# Mutating a minibinder against a PadR family regulator

The target is a DNA-binding PadR family transcriptional regulator from Methanococcus, possibly just one domain of it: MKIIKALNKSKAIEILQYLMNEDKSYFSEIVVITHSNSSTTYRALECLNEAGLVSRCEEGVKRNDKVYYNITNKGIKVMNLVKKIDDID

The starting design was a 93-residue minibinder: GEPFKFEADLKKPLSSQEAAQLVAAMLPPGDQPPDFDPEILEQETDGDTLVKIVRGTDLDTGEEIIFREEYKNLSPNPDSGVYKLILSAYRVN

Here is the predicted structure of the unmutated complex.
């Protein structure tokens, strides 16, 4: 399934946990929290976006489009379920 | 060879540890990014610009990298931090 495959990507859950507590994040800010190389971070973000858990947005500052990421409502629901699973004794 | 250089968007300037992590993450990939121990060599603020010169020491090899962080404050209002980082780095022999 798309959601389970996305969650299995390296650093995917860490990225979602981070985005639960942020309004928006730039790519470089997400790279820092993964403690991993930029390509690993980018691949995880692509999978999360394809599964609808993360949105990629653009914000214009002059002619420079700045890309940022937010968790979606679907992503929040998924992470709330992940936390319930992790709490099972 | 040529200095390594990149730009980044941020909501606020990075701590020295965060900047070292970003530098390591942007270097050509290997098994794992290097773990640099940062030391600020110089820091100066001039208006909307903050500049840091930092020496990172690879904790495994002892090799050193020097990087210059230049932050421009582009924030449209106090509630929306927008910074541009221009970072250049070179390895020390």

On the target, the site combined helical residues (S28, E29, V31, V32 and S38), loop residues such as E22, Y26 and H35 to N37, and nearby strand residues including K66. The binder met this surface with its first strand, its first helix and several loops.

Every structure and binding outcome here was computed, and none was measured. Each mutant was made from the best design so far, the current lead, and compared with it.

## 1. L10M

L10, in the binder's first strand, only grazed target Y26, S28 and E29. Set against the starting design, the L10M mutant was predicted to bind better, and it became the current lead.

M10 rested against target E29, probably because its flexible, unbranched side chain reached further than leucine's. Elsewhere, binder D9 gained a backbone hydrogen bond to target S28, while binder L22 lost contact with target V32.

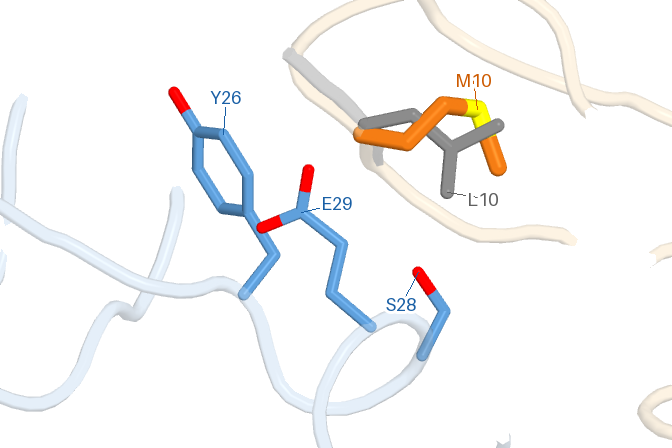
L10M beside target Y26, S28 and E29, with the old side chain in gray, the new one in orange and target residues in blue. These views use one predicted model apiece and draw its polar contacts as dashes; only those that persist from model to model count as bonds in the text.

## 2. M26F

M26, in the binder's first helix, lay against target S38. Introducing M26F left predicted binding about the same, so methionine stayed.

F26 touched the same serine. A small polar partner may simply have offered the aromatic ring little extra to grip.

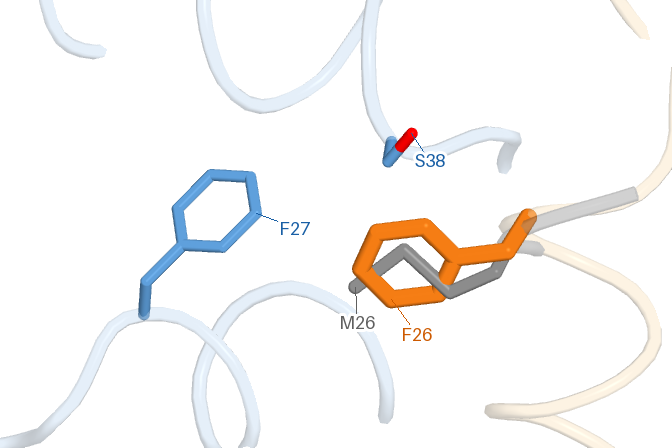
M26F with target F27 and S38.

## 3. L22R

L22, on the same binder helix, sat against target S28 and V31. Given L22R, predicted binding dropped sharply, and the mutation was discarded.

The mutant had no reliable bound structure. Arginine probably brought a long, charged side chain into a partly hydrophobic spot where it could not stay hydrated.

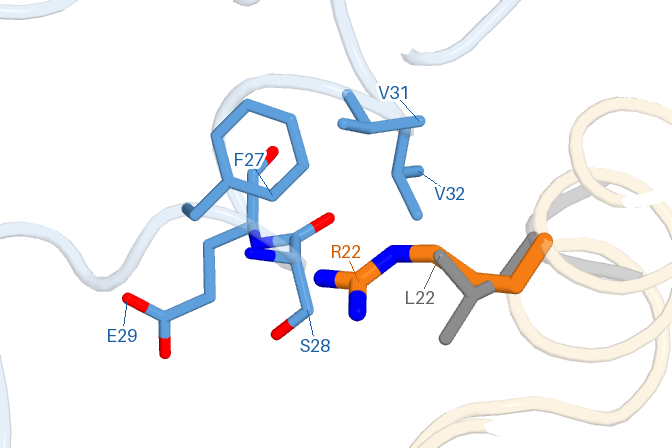
L22R laid onto the earlier design's pose, near target F27, S28, E29, V31 and V32.

## 4. K11E

Binder loop residue K11 formed salt bridges with target E22 and E29 and hydrogen-bonded to the backbone of target K24. It also leaned on target Y26 and E29, with its own backbone hydrogen-bonded to E29. With K11E in place, the binder was expected to bind far worse, so lysine stayed.

No convincing complex emerged. Reversing the charge presumably turned attraction to two glutamates into repulsion, and it also removed a side-chain hydrogen bond donor.

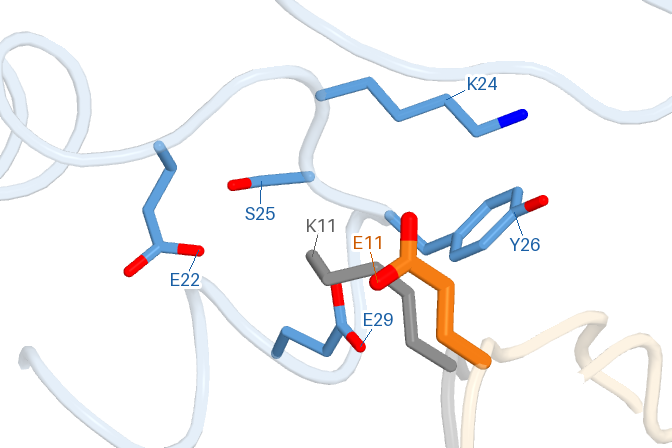
K11E overlaid on the earlier design's pose, with target E22, K24, S25, Y26 and E29.

## 5. A8P

A8, in the binder's first strand, just brushed target S28. After A8P, the complex was predicted to form far less readily, and alanine was retained.

The mutant could not be placed on the target with confidence. So faint a contact hardly explains that, but proline lacks a backbone NH and may have distorted the strand leading into binder residues 9 to 11.

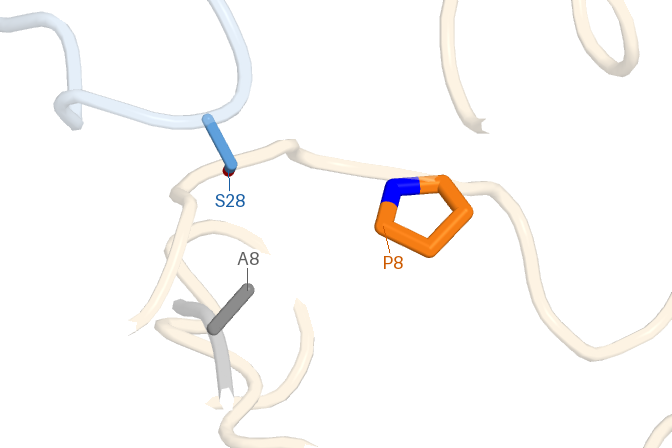
A8P placed on the earlier design's pose, next to target S28.

## 6. A25L

A25, in the binder's first helix, nestled against target N37, and its backbone hydrogen-bonded to target S38, including a backbone-to-backbone bond. The A25L mutant fell far short of the current lead in predicted binding and was set aside.

Its binding mode was uncertain. Backbones must come close to bond to each other, and leucine probably needed more room than that allowed.

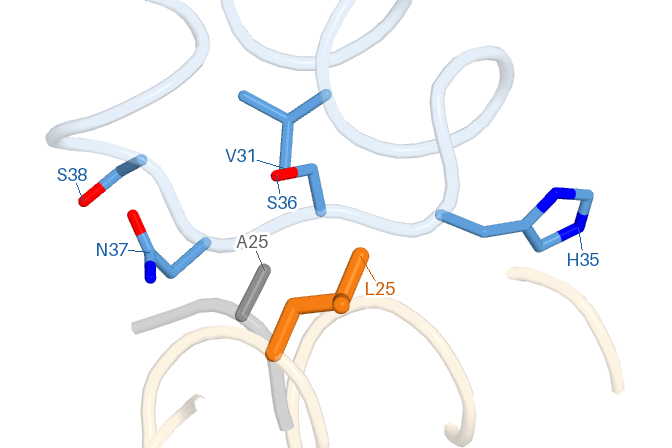
A25L with target V31, H35, S36, N37 and S38.

## 7. D9R

Binder strand residue D9 lay against target Y26 and K66, formed a salt bridge with that lysine and made a backbone hydrogen bond to target S28. The D9R mutant was essentially indistinguishable from the current lead in predicted binding, so aspartate stayed.

R9 gave up the salt bridge but kept the other contacts. That suggests packing and backbone position mattered more here than charge.

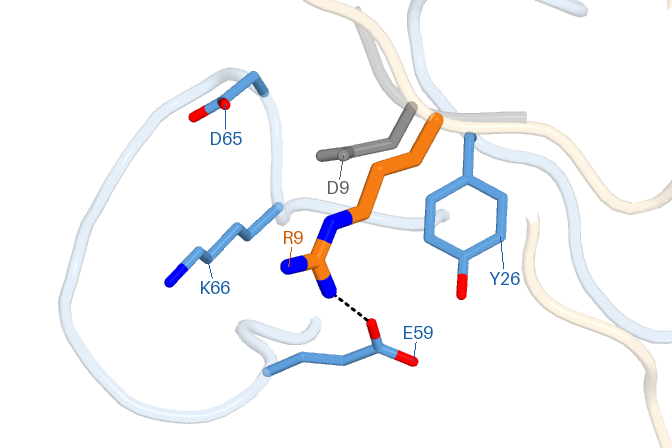
D9R with target Y26, E59, D65 and K66.

## 8. A25M

Binder A25 still sat against target N37, with its backbone bonded to target S38. Introducing A25M greatly weakened predicted binding, and the current lead was unchanged.

As with leucine, there was no dependable bound arrangement. Methionine's flexibility did not help, which points to size as the likely problem.

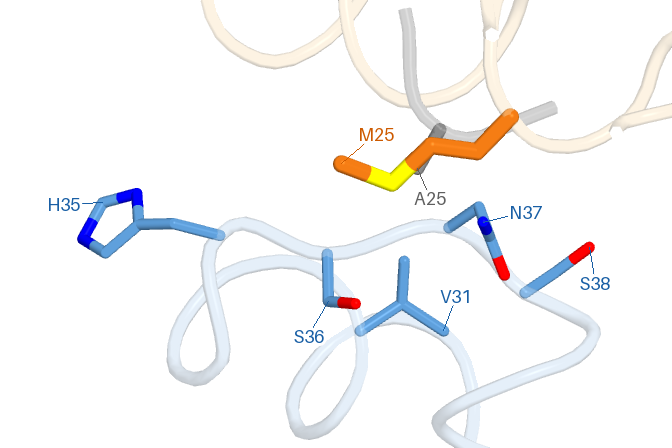
A25M among target V31, H35, S36, N37 and S38.

## 9. D9H

The next mutation replaced binder D9, with its salt bridge to target K66 and its contacts with target Y26 and S28. Given D9H, predicted binding stayed roughly level, and the mutation was not carried forward.

Like arginine, H9 lost the salt bridge while still touching Y26 and K66 and keeping the backbone bond to S28. The charge pair seemed dispensable, perhaps because water competes well for charges at a surface.

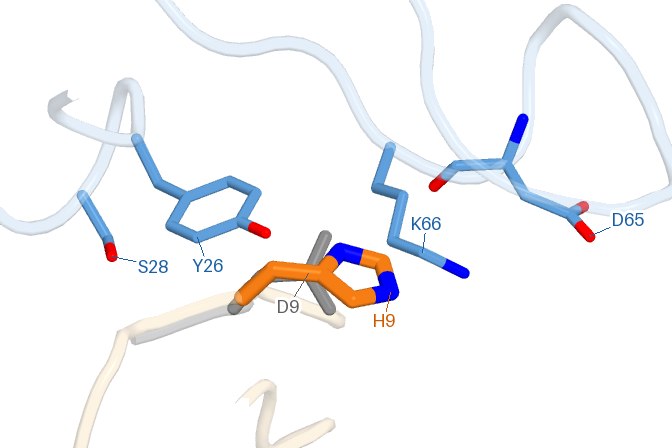
D9H with target Y26, S28, D65 and K66.

## 10. L22N

Binder L22 supplied a nonpolar contact with target S28 and V31. With L22N in place, the binder was expected to bind much worse, so leucine stayed.

No trustworthy complex was obtained. Asparagine is neutral and fairly compact, so charge and length could not explain both this result and arginine's. Loss of the hydrophobic contact was the likelier shared cause.

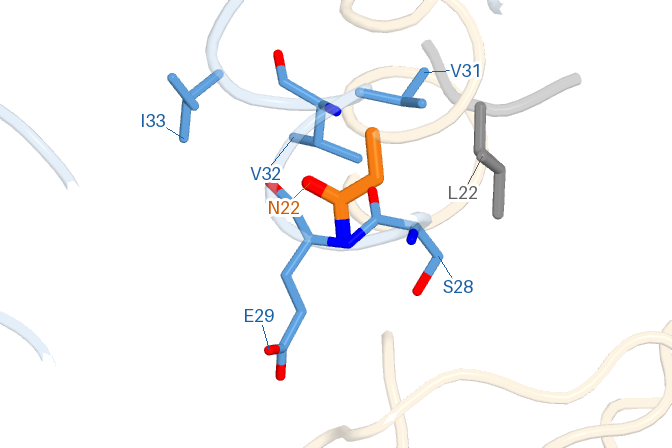
L22N superimposed on the earlier design's pose, with target S28, E29, V31, V32 and I33.

## 11. Q21L

Q21, in the binder's first helix, hydrogen-bonded to target H35. After Q21L, the complex was predicted to form about as readily, and glutamine was kept.

L21 rested against the histidine instead. An imidazole ring can take polar or nonpolar partners, so one interaction may have made up for the other.

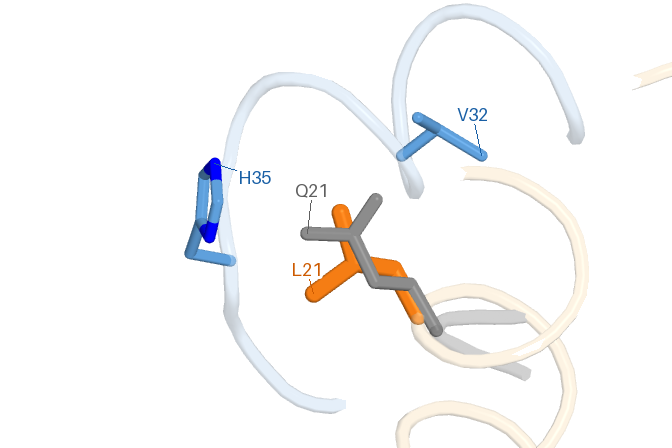
Q21L with target V32 and H35.

## 12. L74V

Binder loop residue L74 made only glancing contact with target K66. The L74V mutant roughly matched the current lead in predicted binding and was not adopted.

V74 was just as loosely engaged with the lysine. Shortening the side chain probably had little contact to take away.

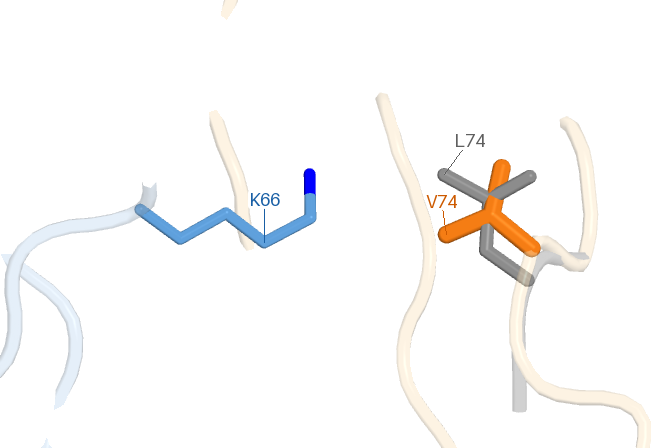
L74V near target K66.

## 13. L14F

L14, in the loop before the binder's first helix, had no lasting contact with the target. Compared with the current lead, the L14F mutant was predicted to be the superior binder. It took over, carrying L10M + L14F.

F14 settled against target S28, E29 and V32. Its broad ring apparently spanned a gap that leucine could not, covering the valine and the neighboring surface of the target helix.

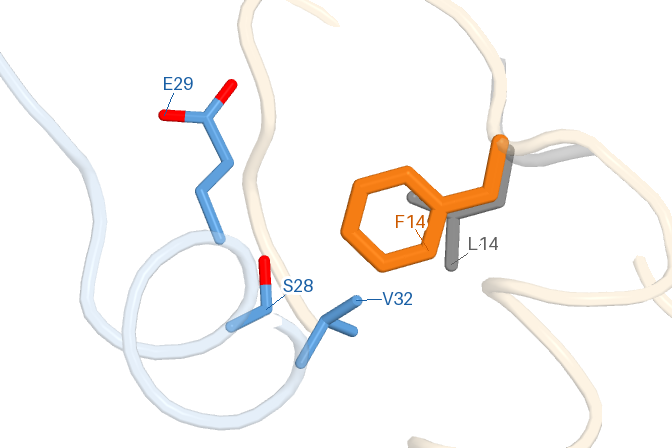
L14F with target S28, E29 and V32.

## 14. L22K

In the new current lead, binder L22 still touched target S28 and V31. Introducing L22K severely weakened predicted binding, and the mutation was rejected.

The mutant's placement was again unreliable. Lysine has a hydrocarbon stem but a charged tip, and it joined arginine and asparagine in suggesting that this spot disfavored polar groups.

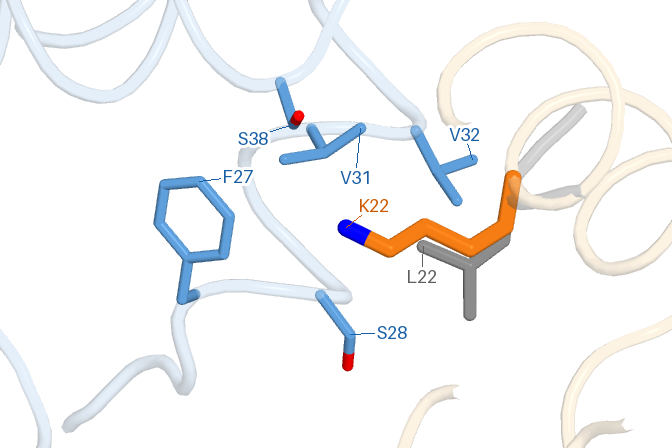
L22K laid onto the earlier design's pose, with target F27, S28, V31, V32 and S38.

## 15. F14I

Binder F14 covered target S28, E29 and V32. Given F14I, predicted binding fell steeply, so phenylalanine stayed.

I14, like the original leucine, made no consistent target contact, suggesting that hydrophobicity was not enough without reach. Elsewhere, binder L74 lost touch with target K62 and binder V82 with target V61, while binder M26 picked up a contact with target S38.

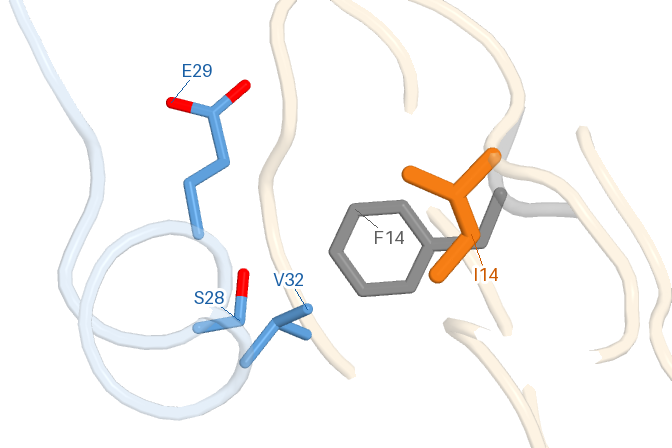
F14I with target S28, E29 and V32.

## 16. M10L

Binder M10 lay against target E29, and M10L restored the starting residue while keeping F14. With this reversion in place, the binder was expected to bind far worse, so methionine was retained.

L10 again only skimmed target Y26, S28 and E29. The binder also shifted on the target, and its V82 lost contact with target K66. Methionine may have helped hold the whole binder in position, a role that F14 apparently could not fill alone.

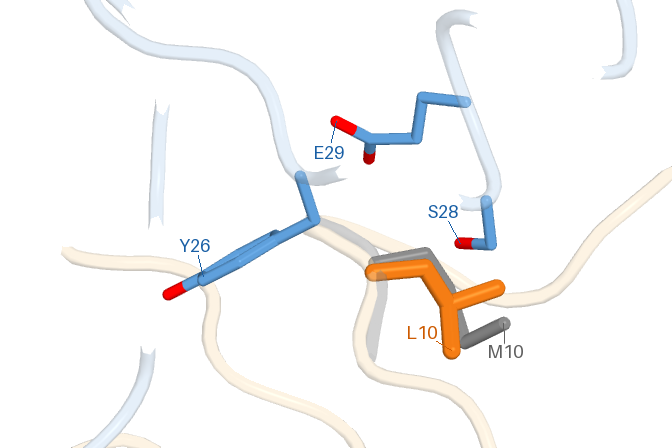
M10L with target Y26, S28 and E29.

## The final design

The best design overall carried L10M + L14F. It was predicted to bind far better than the start, with a confidently modelled interface.

Its sequence was: GEPFKFEADMKKPFSSQEAAQLVAAMLPPGDQPPDFDPEILEQETDGDTLVKIVRGTDLDTGEEIIFREEYKNLSPNPDSGVYKLILSAYRVN

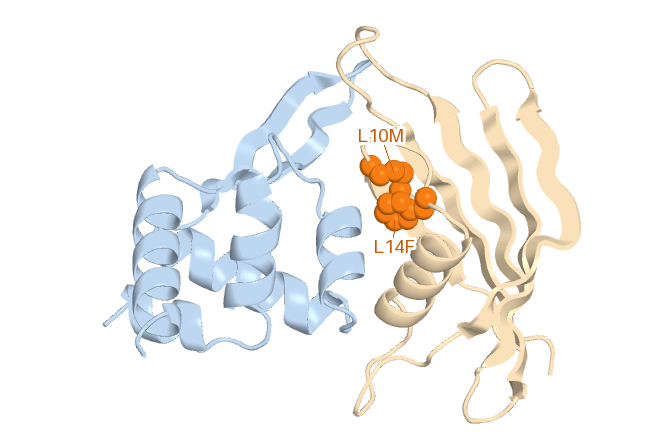
The whole final complex, with the target in pale blue, the binder in pale orange and the side chains that differ from the start as orange spheres.

## What this target wants from a binder

The predictions favor close coverage of the target helix from S28 to V32. On the binder, that means flexible methionine at position 10 against target E29, an aromatic ring at 14 over target S28, E29 and V32, and hydrophobic leucine at 22 against target S28 and V31. They also favor lysine at 11, pairing with target E22 and E29, and a small alanine at 25, where the backbone meets target S38.

Binder positions 9, 21, 26 and 74 tolerated the replacements tried, with no predicted gain. The choices to avoid, going by the predictions, are proline at 8, leucine at 10, a negative charge at 11, shorter aliphatic side chains at 14, polar or charged ones at 22 and bulk at 25.